# Side-chain changes at the interface of a nanobody with a Thalassospira A/B barrel protein

## The starting design

The starting design was a 119-residue nanobody modelled against a stress-response A/B barrel domain-containing protein from Thalassospira.

Target sequence: MLRHIVLLQISDAVPASEIDGLLRELSEVALETPGIRAFVGGPKTPGSGMSQGFTHALTIDFTDALARDSYLSGLDKDGVGRRISEMTVGGLGGVLAINIDISDMKAPDDMAPKKLQAKWT

Starting nanobody: EVQLVESGGGVVQPGGSLRLSCAASGFSISDLVLYWYRQAAGIERELIASISRDGSTKYVDSVKGRFTISRDNSENTMYLQMNSLRAEDTGLYYCAAQTLDGFRVNGYWGQGTLVTVSS

Residues were numbered sequentially along each chain, without an antibody scheme. The binder's CDR3 lay along a target helix, from Asp20 to Glu32, and paired backbone to backbone with the strand from Arg37 to Val40. CDR1 and framework residues met the target's connecting loop at Pro34 and Gly35, while CDR2 reached the end of the helix.

All structures and outcomes were computed, and none was measured. Each round altered the working design, the best so far, and was compared with it.

## CDR3 along the strand and helix

The first change, R104M, replaced a CDR3 arginine that rested on target Val40. Relative to the working design, predicted binding deteriorated sharply. No reliable pose emerged, and the Val40 contact alone did not explain why methionine served so poorly.

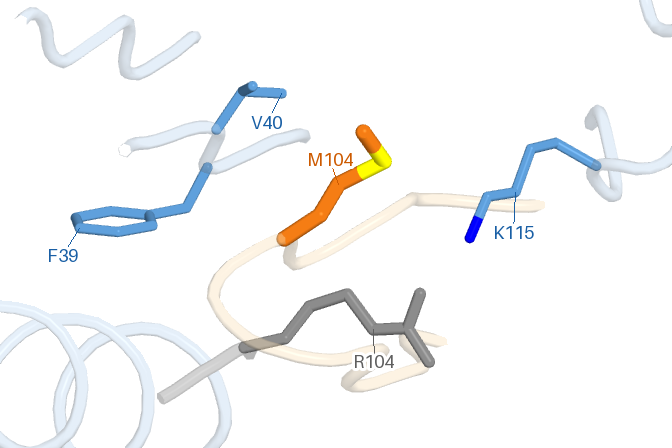
R104M near target Phe39, Val40 and Lys115, with the old side chain in gray, the new one in orange and target residues in blue. These views use one predicted model apiece and draw its polar contacts as dashes; some don't hold up in repeat predictions, and the text doesn't count them.

G107A added a methyl group to a CDR3 glycine whose backbone hydrogen-bonded to that of target Arg37. This binder was predicted to be far weaker than the working design, and it could not be placed with confidence. Strand pairing probably required glycine's small size or backbone freedom.

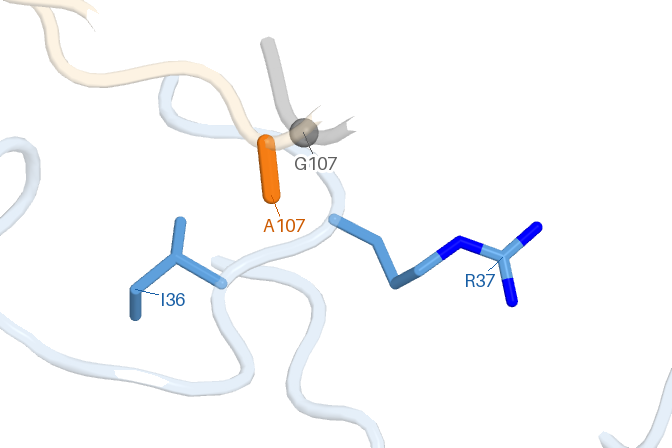
G107A, overlaid on the earlier pose, beside target Ile36 and Arg37.

V105Y altered a CDR3 valine that touched target Ser27, Leu31 and Phe39 and paired with the Phe39 backbone. With tyrosine in place, the modelled target was engaged much less well. The binding mode became uncertain, plausibly because the ring was too large for the space between helix and strand.

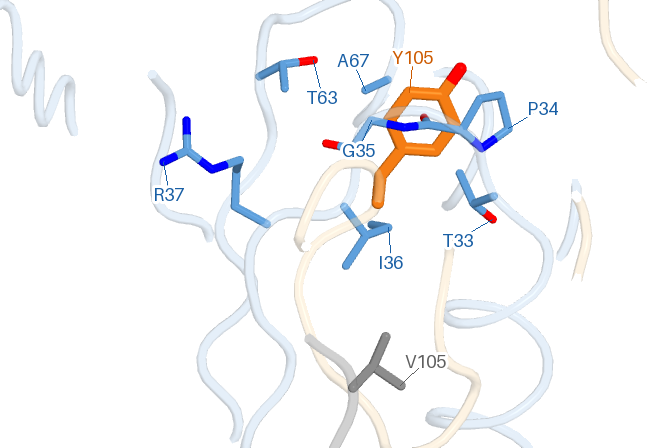
V105Y, overlaid on the earlier pose, with target Thr33 to Arg37, Thr63 and Ala67.

F103E replaced the CDR3 phenylalanine lying against target Asp20, Leu23 and Arg24. Owing to this change, the computed complex weakened greatly and had no dependable pose. Glutamate likely sacrificed aromatic packing while bringing a negative charge near target Asp20.

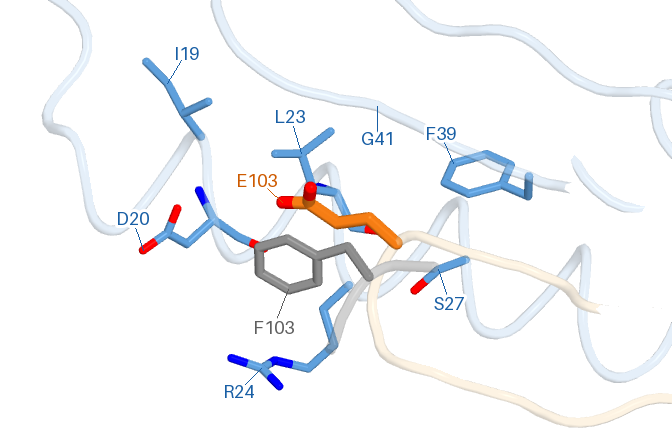
F103E, overlaid on the earlier pose, near target Asp20, Leu23, Arg24 and Ser27.

## The helix and its neighbouring surfaces

R53S removed the CDR2 arginine that formed a salt bridge with target Glu32. The model indicated a much weaker interface and gave no convincing placement. Serine, short and neutral, presumably could not replace arginine's reach or charge.

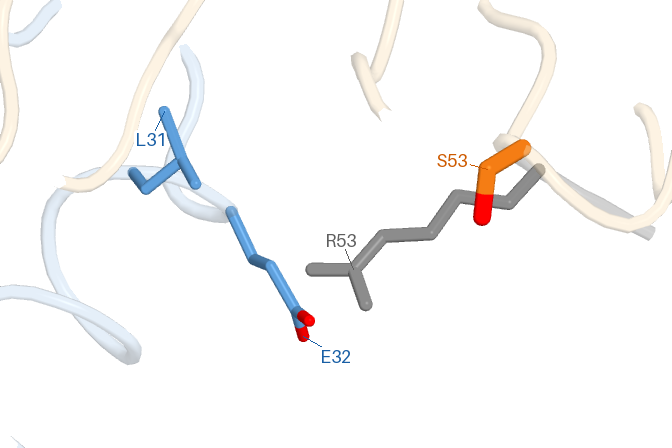
R53S, overlaid on the earlier pose, beside target Leu31 and Glu32.

Y35K+F103M changed both the CDR1 tyrosine on target Pro34 and the phenylalanine on the helix. The pair produced far weaker predicted binding, with no trustworthy pose. Loss of either ring could have been responsible. The starting sequence remained the working design.

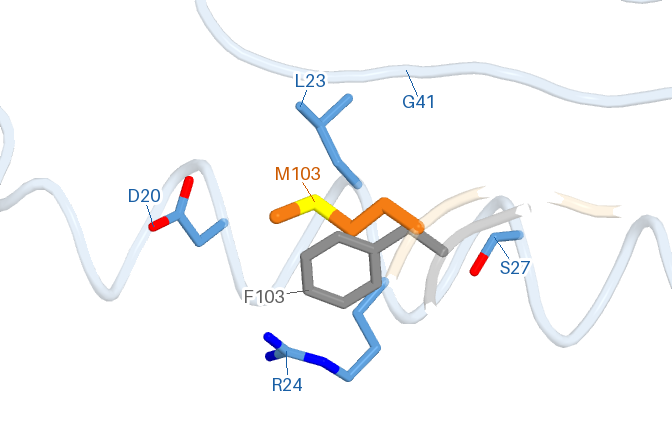
F103M near target Asp20, Leu23, Arg24 and Ser27.

Q98N+F103Y added a hydroxyl to the same phenylalanine and shortened CDR3 Gln98, which touched target Ile36 and hydrogen-bonded to the backbone of Ala30, Leu31 and Thr33. Predicted binding improved, and both changes were carried forward. Asn98 kept those bonds while leaning on target Leu31 instead of Ile36. Tyr103 retained the helix packing and gained a hydrogen bond to the target Asp20 backbone. Either adjustment could have helped, as neither was tested alone.

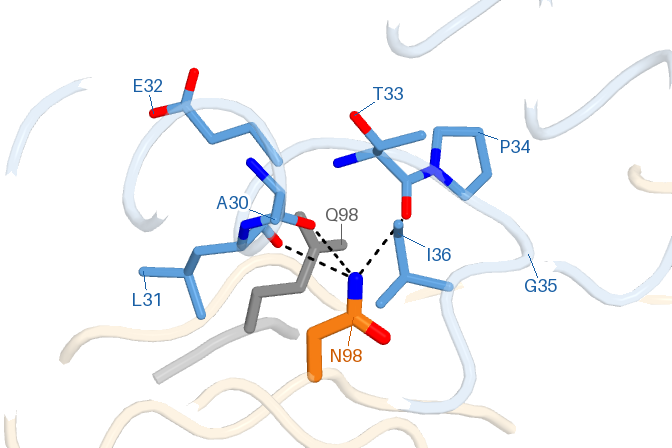
Q98N beside the target segment from Ala30 to Ile36.

Y103W exchanged that tyrosine, with its bond to target Asp20, for a larger aromatic residue. The binder was predicted to be weaker than the working design. Tryptophan still lay on target Asp20, Leu23 and Arg24, but the hydrogen bond disappeared and the pose moved, suggesting that tyrosine's size and hydroxyl suited the site better.

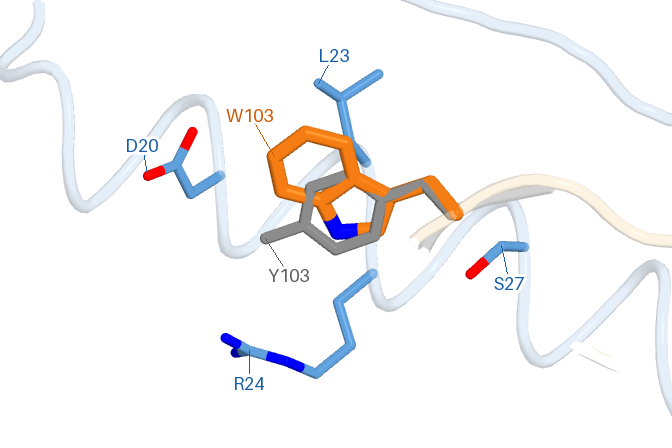
Y103W against target Asp20, Leu23, Arg24 and Ser27.

N106Y enlarged a CDR3 asparagine that only grazed target Arg37 and Ala38. With it in place, the modelled target was engaged about as well as before, and the change was not kept. Tyr106 settled against target Ala38, a contact that apparently added little.

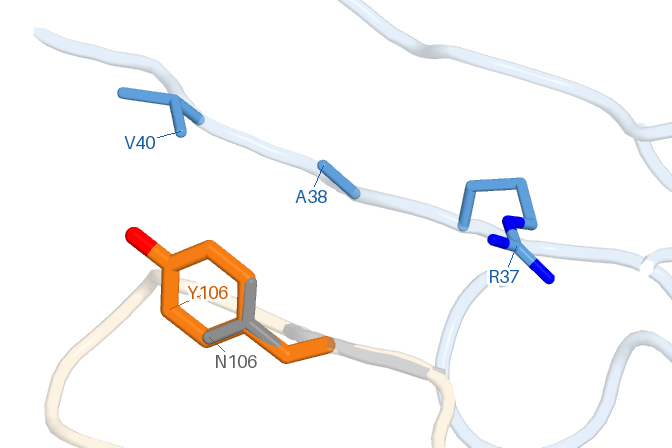
N106Y beside target Arg37, Ala38 and Val40.

## Around the end of the helix

D31N+N98L altered CDR1 Asp31, which had no persistent target contact, and Asn98, which bonded to the target backbone where the helix ended. Owing to this pair, the computed complex weakened greatly and lacked a reliable pose. Leucine's inability to form side-chain hydrogen bonds was a plausible cause, although the round did not separate the changes.

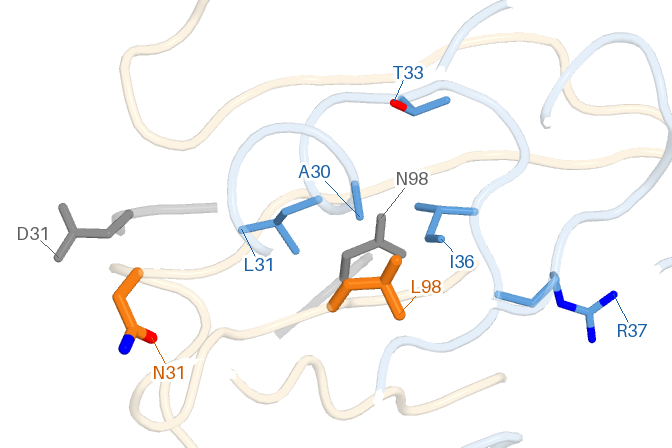
D31N+N98L with target Ala30, Leu31, Thr33, Ile36 and Arg37.

D31I made the same non-contacting aspartate hydrophobic. The model indicated a stronger interface, and the change joined the working design. Ile31 made no lasting contact either, but the binder shifted: its Val33 and Arg53 met target Leu31, its Ser52 hydrogen-bonded to target Glu32, and its Asn98 released target Ala30. The benefit therefore appeared indirect, perhaps arising from how CDR1 was seated.

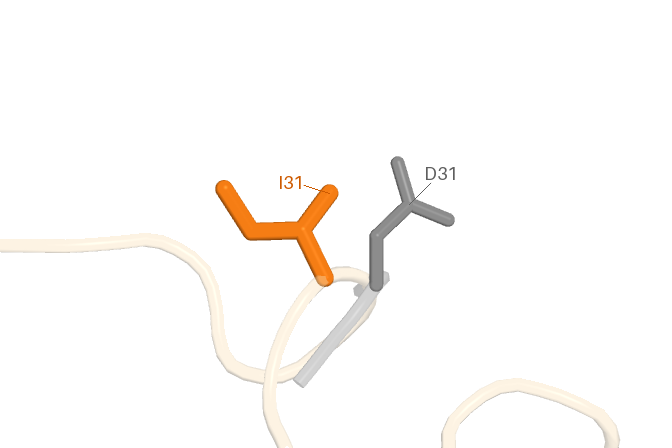
D31I, with no target residue close enough to be drawn.

N98I replaced the asparagine that still touched target Leu31 and bonded to the backbone of Leu31 and Thr33. Predicted binding deteriorated severely, leaving no credible pose. This single change supported the inference that the site needed a polar side chain to satisfy the target backbone.

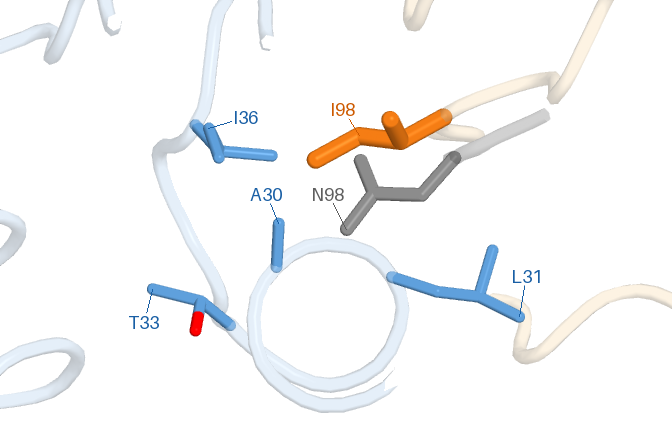
N98I, overlaid on the earlier pose, near target Ala30, Leu31, Thr33 and Ile36.

R53K substituted lysine for the arginine now resting on target Leu31. The resulting binder was predicted to be weaker. Lys53 found no stable partner, and the pose shifted, restoring the Asn98 bond to target Ala30 but separating binder Val33 from target Leu31 and binder Ser52 from target Glu32. Positive charge alone seemed insufficient here.

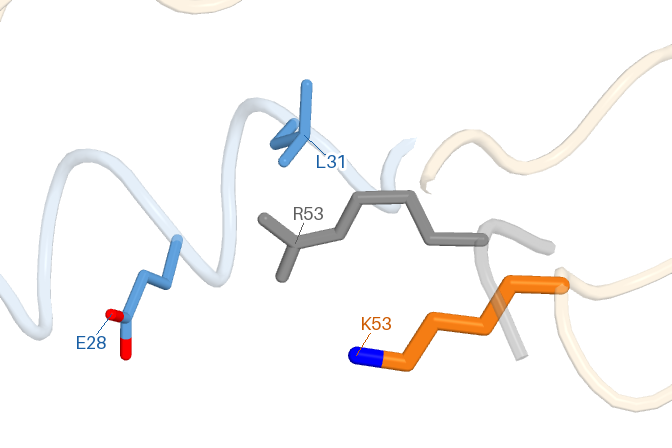
R53K near target Glu28 and Leu31.

Y108R changed a CDR3 tyrosine that had no consistent contact with the target. With arginine in place, modelled engagement was far poorer. Arg108 also stayed off the target, yet binder Val33 and Arg53 left target Leu31, and Ser52 lost its bond to target Glu32. Binder Leu32 met target Leu31 instead, while the Arg53 salt bridge and the Asn98 bond to target Ala30 returned. These exchanges did not clearly explain so large a loss; Tyr108 may have supported the loop's shape.

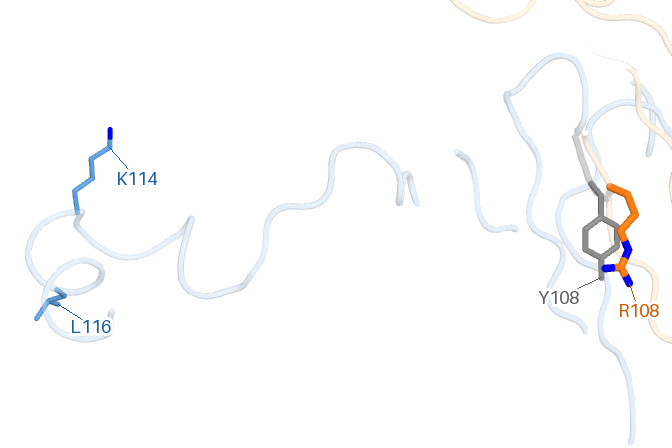
Y108R with target Lys114 and Leu116.

S52G removed the CDR2 side chain that hydrogen-bonded to target Glu32. As a result, the computed complex weakened. Glycine made no sustained contact and the binder moved, consistent with the serine helping to hold its orientation.

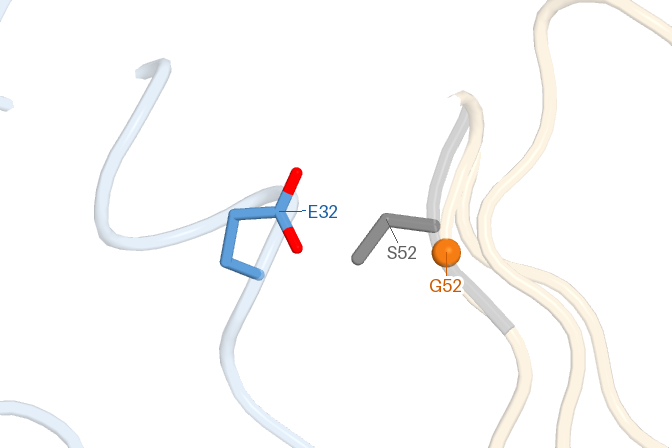
S52G beside target Glu32.

## The target's Pro34 and Leu31 patch

Y35F removed the hydroxyl from the CDR1 ring on target Pro34. The model indicated a stronger interface, and the change was retained. Phe35 kept the same contact, so the contacts offered no direct explanation. The hydroxyl may have been costly to bury without a partner.

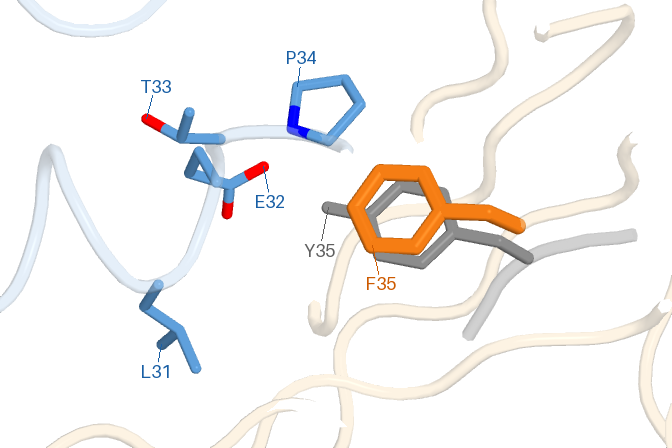
Y35F beside target Leu31, Glu32, Thr33 and Pro34.

L100D put an acid in place of the CDR3 leucine touching target Leu31. It produced much weaker predicted binding. Asp100 still reached that residue, but the pose shifted and Tyr103 lost its bond to target Asp20. A charge was probably poorly tolerated against this nonpolar surface.

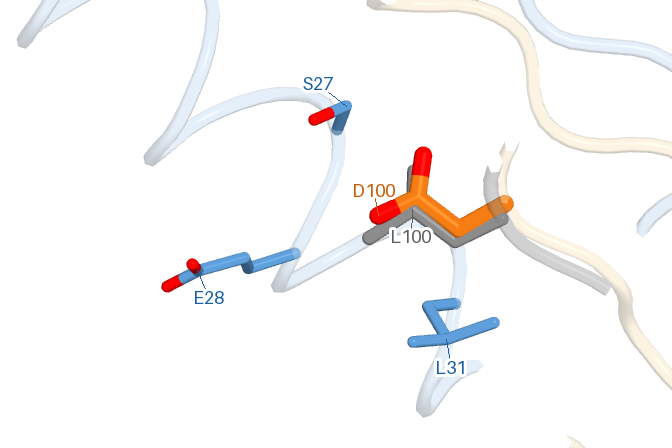
L100D near target Ser27, Glu28 and Leu31.

F35R replaced the phenylalanine on target Pro34 with arginine. Relative to the working design, predicted binding deteriorated. Arg35 kept that contact and hydrogen-bonded to the target backbone at Leu31 and Glu32. However, binder Val33 lost target Glu32, and Asn98 lost its packing on target Leu31 and its bond to Thr33. The new bonds apparently did not repay the loss of the ring and the disturbance nearby.

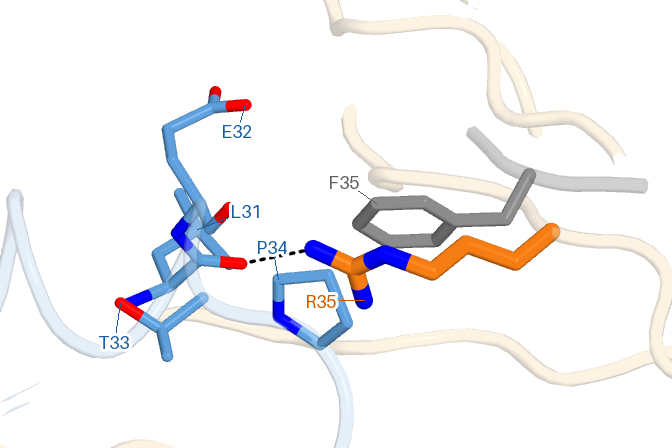
F35R beside target Leu31, Glu32, Thr33 and Pro34.

## The interface as a whole

The best design carried D31I+Y35F+Q98N+F103Y. It was predicted to bind far better than the starting design, and its confidently modelled interface also placed framework Ala41, Leu92 and Leu114 against target Trp120.

Final nanobody: EVQLVESGGGVVQPGGSLRLSCAASGFSISILVLFWYRQAAGIERELIASISRDGSTKYVDSVKGRFTISRDNSENTMYLQMNSLRAEDTGLYYCAANTLDGYRVNGYWGQGTLVTVSS

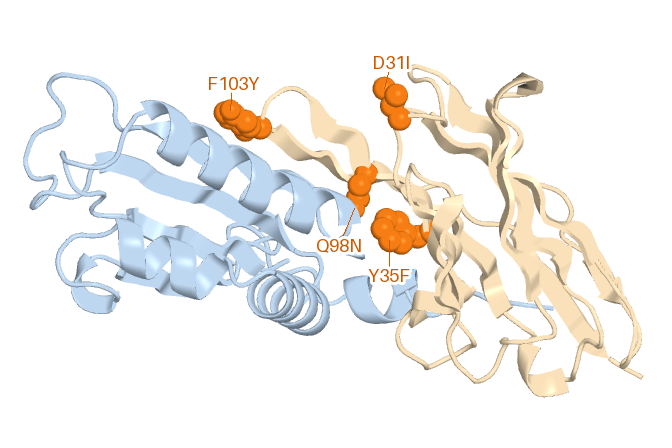
The final complex, with the target in pale blue, the binder in pale orange and side chains differing from the start as orange spheres.

The predictions favored a CDR3 paired with the target strand through compact Val105 and Gly107, with Arg104 alongside. On the helix they favored tyrosine at binder position 103, nonpolar leucine at 100, and an amide at 98 to bond with the target backbone. Target Pro34 was best matched by phenylalanine at binder position 35, and the end of the helix by binder Ser52 and Arg53. Binder Ile31 and Tyr108 were preferred despite lacking steady contacts, whereas extra packing at 106 brought no evident gain. The predictions disfavored added bulk at 105 or 107, hydrophobic residues at 98, and charged residues at 35, 100, 103 or 108.